Mutations in a minibinder designed against Pseudoalteromonas TonB

The target is the protein TonB from Pseudoalteromonas, possibly a single domain of it: MRTISTVIAIWALVGCSSSNNVEHDNNVIDLTNSNIPTEQYWQVSRSMIPIYPFKAAKKGVSGCVEFELVISSEGRVSEFQIIKSVPNEVFDLAARKALRKYEWKPASNNQSRHSIRTTFKLDFSVEPFKPVLECI

The starting minibinder is: MIEEIVELLLEKAKEIIDLDKYDIEIENVEEDYDEEDDAYIVGLAIKAKSKDGKETKYYFLFYVDTGDKETIFMFKLKFSHN

This is the structural model for those sequences.
């Protein structure tokens, strides 16, 4: 049986306790059907190291998880969905835990803090760091 | 932010990487416990700056067997986002 310590009071997923002042549906710019990179609107200001699954590390397994997500006007993830997982399900939990602690700052041309929908990929590699073609 | 365990794990990392050549900064420490394997898990992110100002990030995963505190599995990792 695997127990993952649920760190601290996680307000992001229970965000209904924090505030109702965001109208995300009306103010979300959807980049998923464009060639516009996330960095034009939001730039990572804090990243988090995921806890690499031990069995994957021991077997030398690398991979990735790709999300479709919304970056809120506060520079935090407000919604996300896994749209690609390589190998299937191996890194999902680690990626979700890391994602919830990511922070973004507005890009220079987004000082009004427009919320966006975009894709975001986390890559997991263990030595000897061979490329994973499905994650390129 | 450096705890006794983090200092011990950094000494283990020196067995693979010459960390003494760099100014190091602990960027993040994540701790967890694996009940299935009865082991502590420590994820350690280090930012290392060389004399010429080049910065490199190192990511280590350590598994510490609580039944045998001298057994430590160490994995050198890369993590990136896009």
């Amino acid at each position: 049986m695997r127990t993952i310590s649920t760190v601290i009071a996680i307000w992001a997923l229970v965000g209904c306790s924090s505030s109702n002042n965001v109208e995300h549906d009306n103010n979300v710019i959807d980049l998923t059907n464009s060639n516009i990179p996330t960095e034009q609107y939001w730039q990572v200001s804090r990243s988090m190291i995921p806890i690499y699954p031990f069995k994957a590390a021991k077997k030398g397994v690398s991979g990735c998880v790709e999300f479709e997500l919304v970056i809120s006007s506060e520079g935090r993830v407000s919604e996300f969905q896994i749209i690609k997982s390589v190998p299937n399900e191996v890194f999902d939990l680690a990626a979700r835990k890391a994602l919830r602690k990511y922070e973004w700052k507005p890009a220079s041309n987004n000082q009004s803090r427009h919320s966006i929908r975009t894709t975001f990929k986390l890559d997991f590699s263990v030595e000897p760091f061979k490329p994973v073609l499905e994650c390129i | 932010m450096i705890e006794e365990i983090v200092e011990l794990l950094l000494e283990k990392a020196k067995e693979i990487i010459d960390l003494d050549k760099y100014d190091i900064e602990i960027e993040n420490v994540e701790e967890d416990y694996d009940e299935e394997d009865d082991a502590y898990i420590v994820g350690l992110a280090i930012k290392a700056k060389s004399k010429d100002g080049k910065e490199t990030k190192y990511y280590f995963l350590f598994y510490v067997d609580t039944g045998d505190k001298e057994t430590i599995f160490m994995f050198k990792l890369k993590f990136s986002h896009n």

Every structure and effect described here rests on computational prediction rather than measurement.

The first variant is I41W+K76F. In the starting binder, I41 rests against target I51, and K76 shares a backbone hydrogen bond with target E127. The variant ranks lower than the start. The binder shifts, W41 still meets I51, and F76 lies against target E127 and F129 without the backbone bond. Binder N82 also loses its backbone bond to target K121, so weaker strand pairing may be the cost, though neither mutation can be singled out.

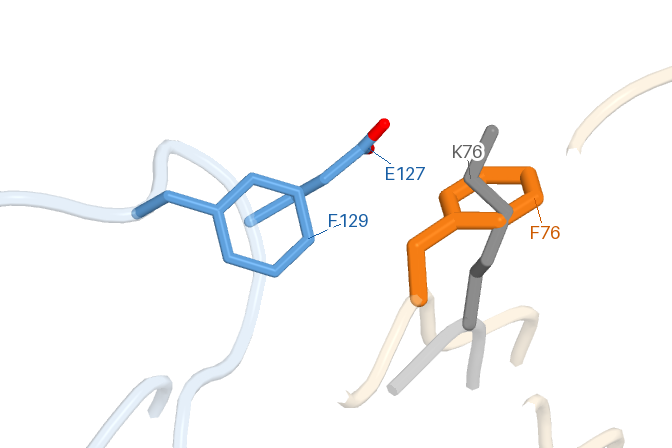
K76F beside target E127 and F129, with the old side chain gray, the new one orange and target residues blue. Only one of the repeated predictions is pictured each time, with dashes for its possible hydrogen bonds; the text follows the consensus of the predictions, so the two can differ.

S80W changes a binder serine whose backbone pairs with target D123. The predicted effect is negative. W80 keeps the pairing, adds another hydrogen bond to D123 and leans on both D123 and target S125, so the contacts do not explain the decline.

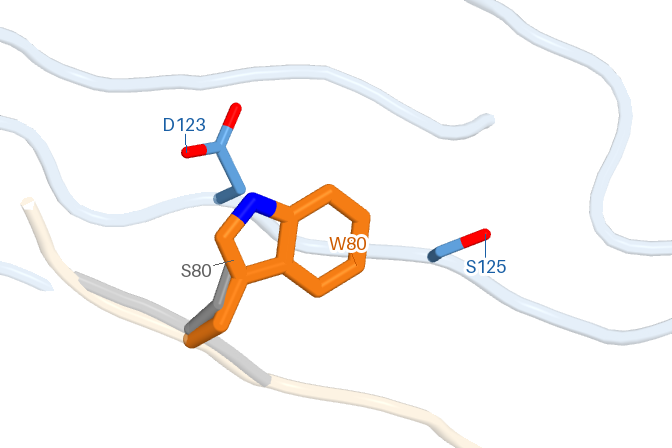
S80W with target D123 and S125.

F79K puts a charge in place of the binder ring that sits against target P50. It is predicted to destabilize the complex. K79 finds no lasting partner, the binder shifts, and its F75 and L77 lose contact with target F54 and Y52, respectively. Lysine is probably a poor match for the nonpolar proline ring.

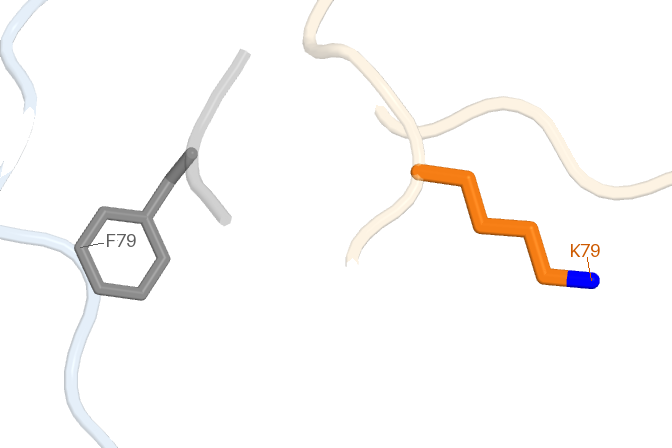
F79K, with the old binder laid onto the new pose and no target residue near enough to draw.

Y63N shortens a binder side chain that lies against target F54. This variant comes out behind in the prediction, and the starting design remains the current lead. The binder cannot be placed reliably, so there are no new contacts to read, but the starting arrangement may depend on those two rings meeting.

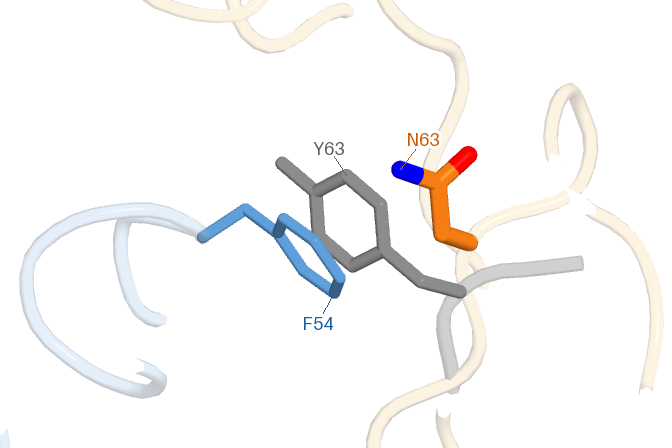
Y63N with target F54.

F75T+L77Q+S80Y alters three binder positions: F75 touches target F54, A57 and K58, L77 touches target Y52 and V126, and S80 pairs with the backbone of target D123. The combination is predicted to stabilize the complex and becomes the current lead. T75 now meets V126, Y80 rests on D123, and Q77 only grazes the target. The binder also settles differently. Its E27 reaches target I49, and its N28 contacts target M48 and hydrogen bonds to the I49 backbone. On its third strand, Y59, L61 and Y63 lose contacts, while Y58, F60 and F62 now face the target. The gain may come from this rearrangement, and no single mutation can be credited.

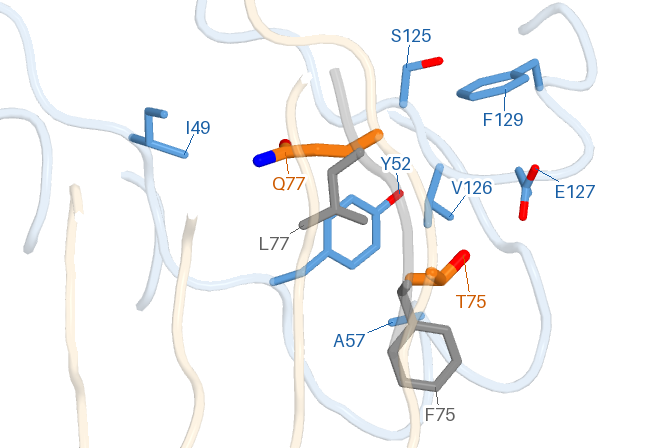
F75T and L77Q among target I49, Y52, A57, S125, V126, E127 and F129.

N28W+E30T+Y58H is built on that design. Binder N28 touches target M48 and I51 and bonds to the backbone of target I49, binder E30 touches I51 and forms a salt bridge with target K97, and binder Y58 rests on I49. The variant ranks far lower, with no dependable placement on the target. Losing the asparagine's hydrogen bond, the glutamate's charge or some of the cover over I49 could each contribute.

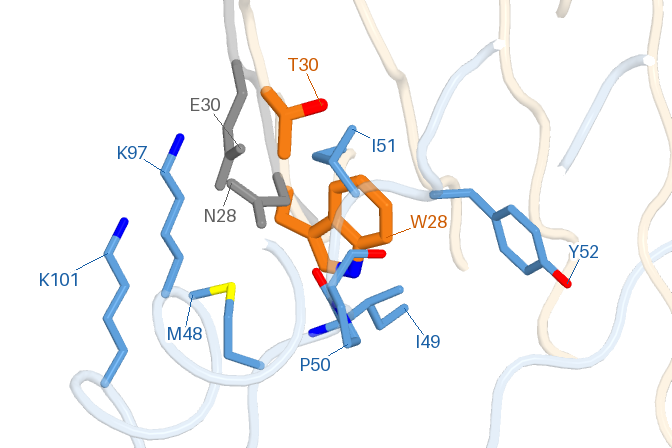
N28W and E30T laid onto the earlier design's pose, with target M48, I49, P50, I51, Y52, K97 and K101.

N28L+D37E+H81R replaces the same asparagine along with two binder loop residues. D37 forms a salt bridge with target K55, and H81 lies against target V44, Y102 and F120, hydrogen bonding to Y102. The set is predicted to be very harmful, and its bound structure is uncertain. Neither leucine nor tryptophan supplies the amide of N28, which suggests that this group matters, although both are tried only alongside other mutations.

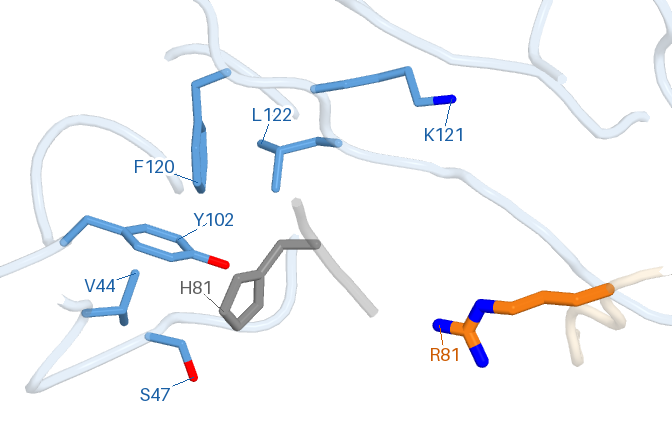
H81R laid onto the earlier design's pose, with target V44, S47, Y102, F120, K121 and L122.

In D34P+Q77R, the binder's D34 starts out in a salt bridge with target K55, and its Q77 brushes target I49, S125, V126 and F129. The predicted effect is strongly negative, and no trustworthy pose emerges. Proline removes both a charge and a backbone hydrogen bond donor, so it may disturb the first strand. An added arginine may also be unwelcome near this lysine-rich site.

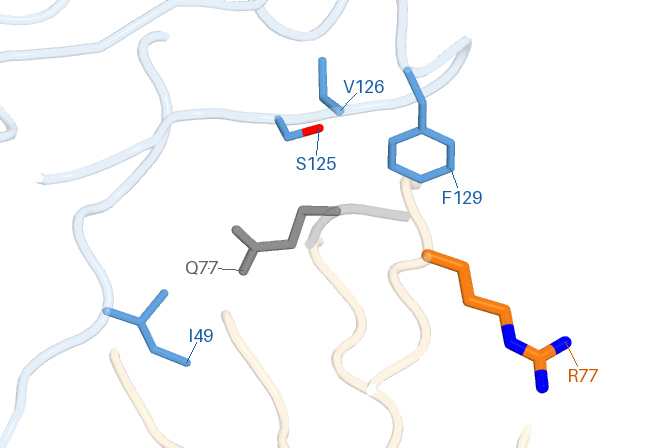
Q77R laid onto the earlier design's pose, with target I49, S125, V126 and F129.

F62N+F73E exchanges two binder rings for polar side chains. Both touch target F54 and A57, with F62 also reaching target Y52 and F73 reaching target K58. The pair comes out far ahead in the prediction and is carried forward as the current lead. N62 stays against F54, and E73 forms a salt bridge with K58. Binder F60 moves from target I49 and P50 to F54 and A57, and binder K76 gains a hydrogen bond to target E127. Charge pairing and less crowding among the rings are both plausible reasons, but their shares cannot be separated.

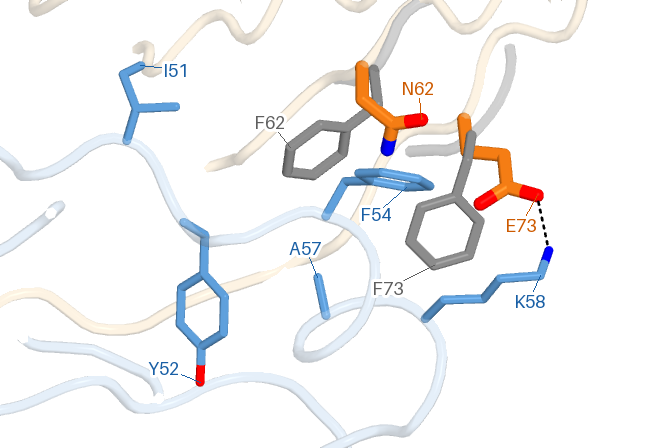
F62N and F73E with target I51, Y52, F54, A57 and K58.

H81F replaces the binder histidine that now touches target Y102 and F120 and hydrogen bonds to Y102. It is predicted to be harmful. F81 lies against target S47 and I49 instead, and binder F60 loses contact with target Y52 and F54. A ring that cannot hydrogen bond may favor this other site and unsettle the packing elsewhere.

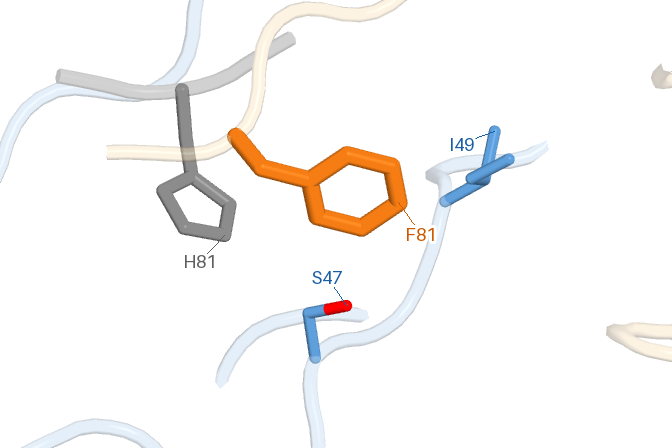
H81F with target S47 and I49, the old binder laid onto the new pose.

F60W+K76Y+K78R involves binder F60, which covers target I51, Y52, F54 and A57, and binder K76 and K78, which pair with the backbones of target E127 and S125 and both touch target F129. The variant falls far behind the current lead in the prediction. R78 keeps its predecessor's contacts, but Y76 retains only F129. W60 leaves F54 and A57, reaching target I49 and bonding to the backbone of target P50. Extra bulk at 60 and lost strand pairing at 76 are the likely costs.

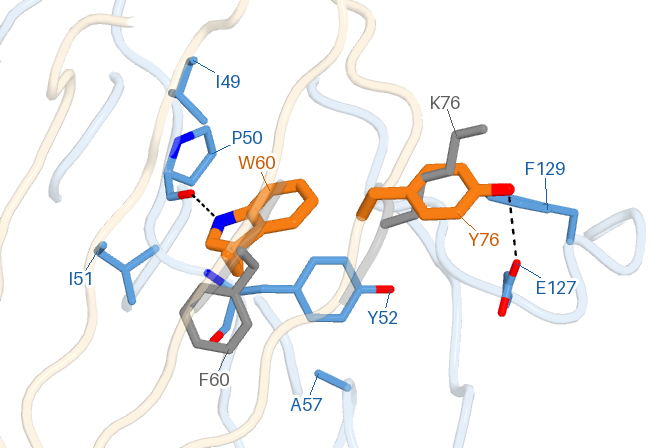
F60W and K76Y with target I49, P50, I51, Y52, A57, E127 and F129.

D34I+Y58Q changes the binder aspartate bridged to target K55 and the binder tyrosine resting on target I49. It is predicted to destabilize the complex greatly. Both new residues touch the same partners, but the salt bridge is gone, and binder F60 slides from target Y52, F54 and A57 toward I49. Isoleucine cannot offset the lysine's charge, and glutamine probably shields I49 less well than a ring does.

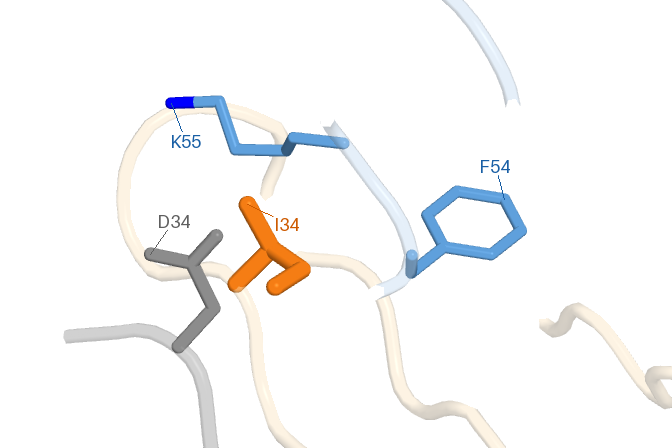
D34I with target F54 and K55.

In G43L+L44F+F79V, binder G43 and L44 begin in only faint contact with target I51, while binder F79 spans target S47, M48, I49 and P50. The result ranks much lower. L43 reaches target I51 and F54, F44 remains marginal, and V79 keeps P50 but trades the other three for target Y52 and F124. The salt bridge from binder D37 to target K55 also disappears. Valine may be too short to replace the ring, and leucine may crowd the space that glycine leaves open.

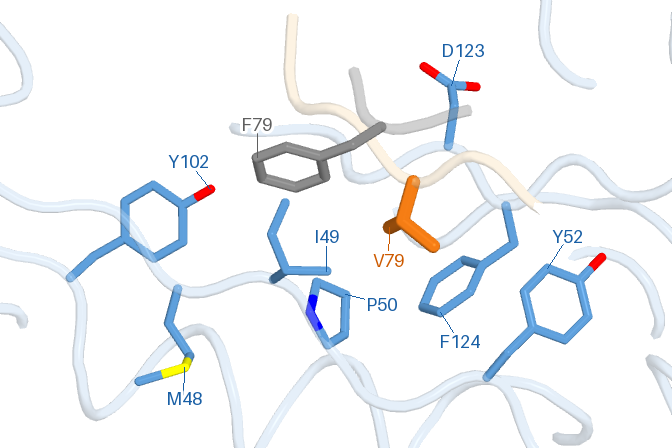
F79V with target M48, I49, P50, Y52, Y102, D123 and F124.

E30S+I41V+A45V alters binder E30, which touches target I51 and bridges to target K97, and binder I41 and A45, which touch target F54 and I49. The set is predicted to be harmless, ranking about level, and the current lead is kept. All three nonpolar partners stay in contact, and binder E27 gains a hydrogen bond to the I49 backbone. The K97 salt bridge seems either dispensable or compensated for.

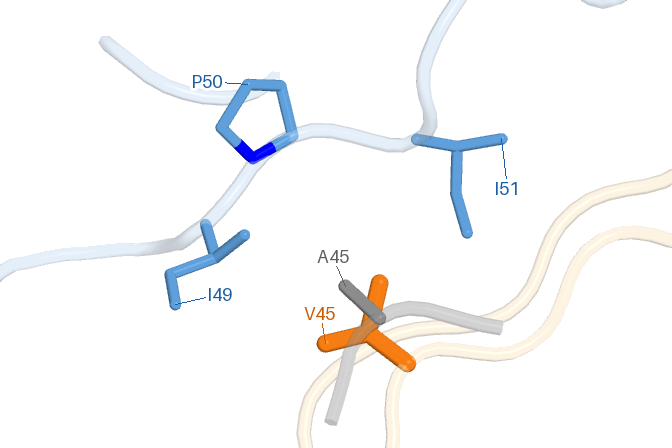
A45V with target I49, P50 and I51.

F79Y adds a hydroxyl to the binder ring lying along target S47 through P50. The predicted effect is large and negative. Y79 hydrogen bonds to target Y102 and the backbone of target M48, and touches target M48, I49, P50 and L122. Meanwhile binder H81 loses its own bond to Y102, binder K76 loses one to target E127, and binder F60 leaves target F54. Accommodating a polar group here may cost more than its new bonds return.

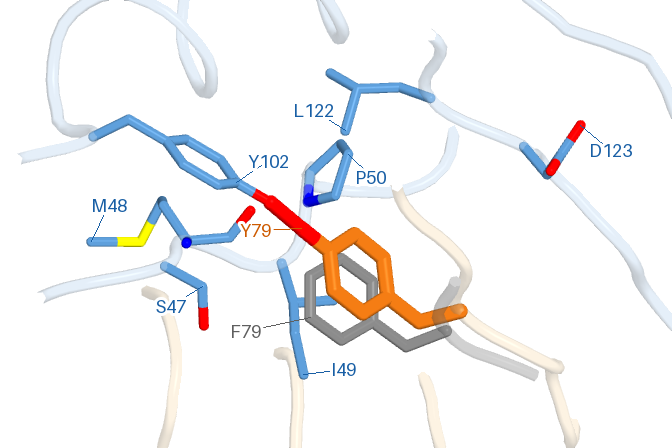
F79Y with target S47, M48, I49, P50, Y102, L122 and D123.

F60A removes the binder ring that covers target I51, Y52, F54 and A57. It is predicted to be helpful and becomes the current lead. A60 touches only Y52, and binder N62 gains a hydrogen bond to the Y52 backbone. Binder E30 switches its salt bridge from target K97 to K101, while binder Y80 and H81 lose their bonds to target D123 and Y102. The small side chain probably lets the third strand settle closer, a reading consistent with the poor showing of the variant containing F60W.

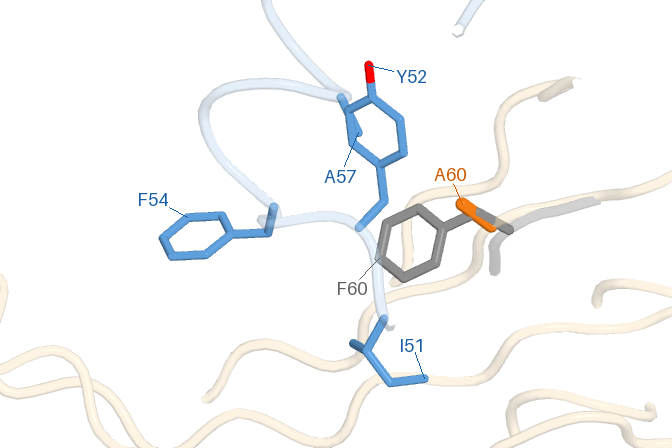
F60A with target I51, Y52, F54 and A57.

The best design overall carries F60A+F62N+F73E+F75T+L77Q+S80Y. It ranks far higher than the start, and its interface is predicted with confidence. Its sequence is: MIEEIVELLLEKAKEIIDLDKYDIEIENVEEDYDEEDDAYIVGLAIKAKSKDGKETKYYALNYVDTGDKETIEMTKQKFYHN

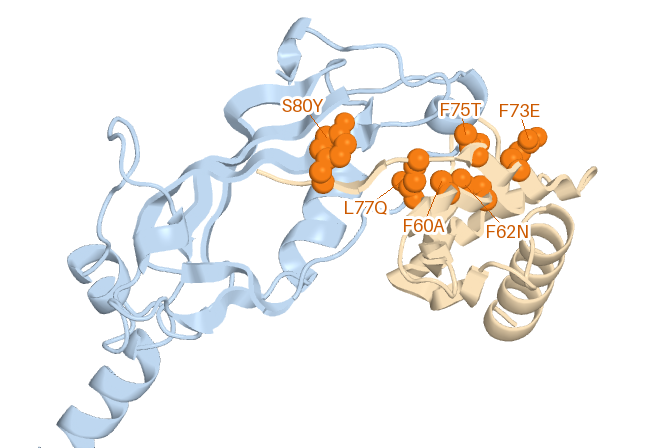
The whole final complex, with the target pale blue, the binder pale orange and side chains that differ from the start as orange spheres.

The predictions favor a binder that covers the largely nonpolar stretch from target M48 to F54 without crowding it. Binder position 79 does best with phenylalanine, since lysine and tyrosine each rank lower on their own. Binder A45 and Y58 cover target I49, and binder I41 and V64 meet target F54, with valine apparently tolerated at 41 and 45. A small residue is favored at binder position 60, along with asparagines at 28 and 62 that hydrogen bond to the target backbone.

Around this core, the predictions favor acidic side chains at binder 34, 36 and 37 facing target K55, and backbone pairing of binder K76 and K78 with target E127 and S125. Binder E73, T75, Q77 and Y80 are supported only as parts of combinations, and the salt bridge from E73 to target K58 is not among the final contacts. The changes to avoid are a polar group at binder 79, phenylalanine at 81, bulk at 60 and, on the weaker evidence of combined mutations, aromatic residues at 76 or the loss of N28 or D34. Added contacts alone are a poor guide to predicted binding, because a larger side chain can gain neighbors while displacing interactions elsewhere.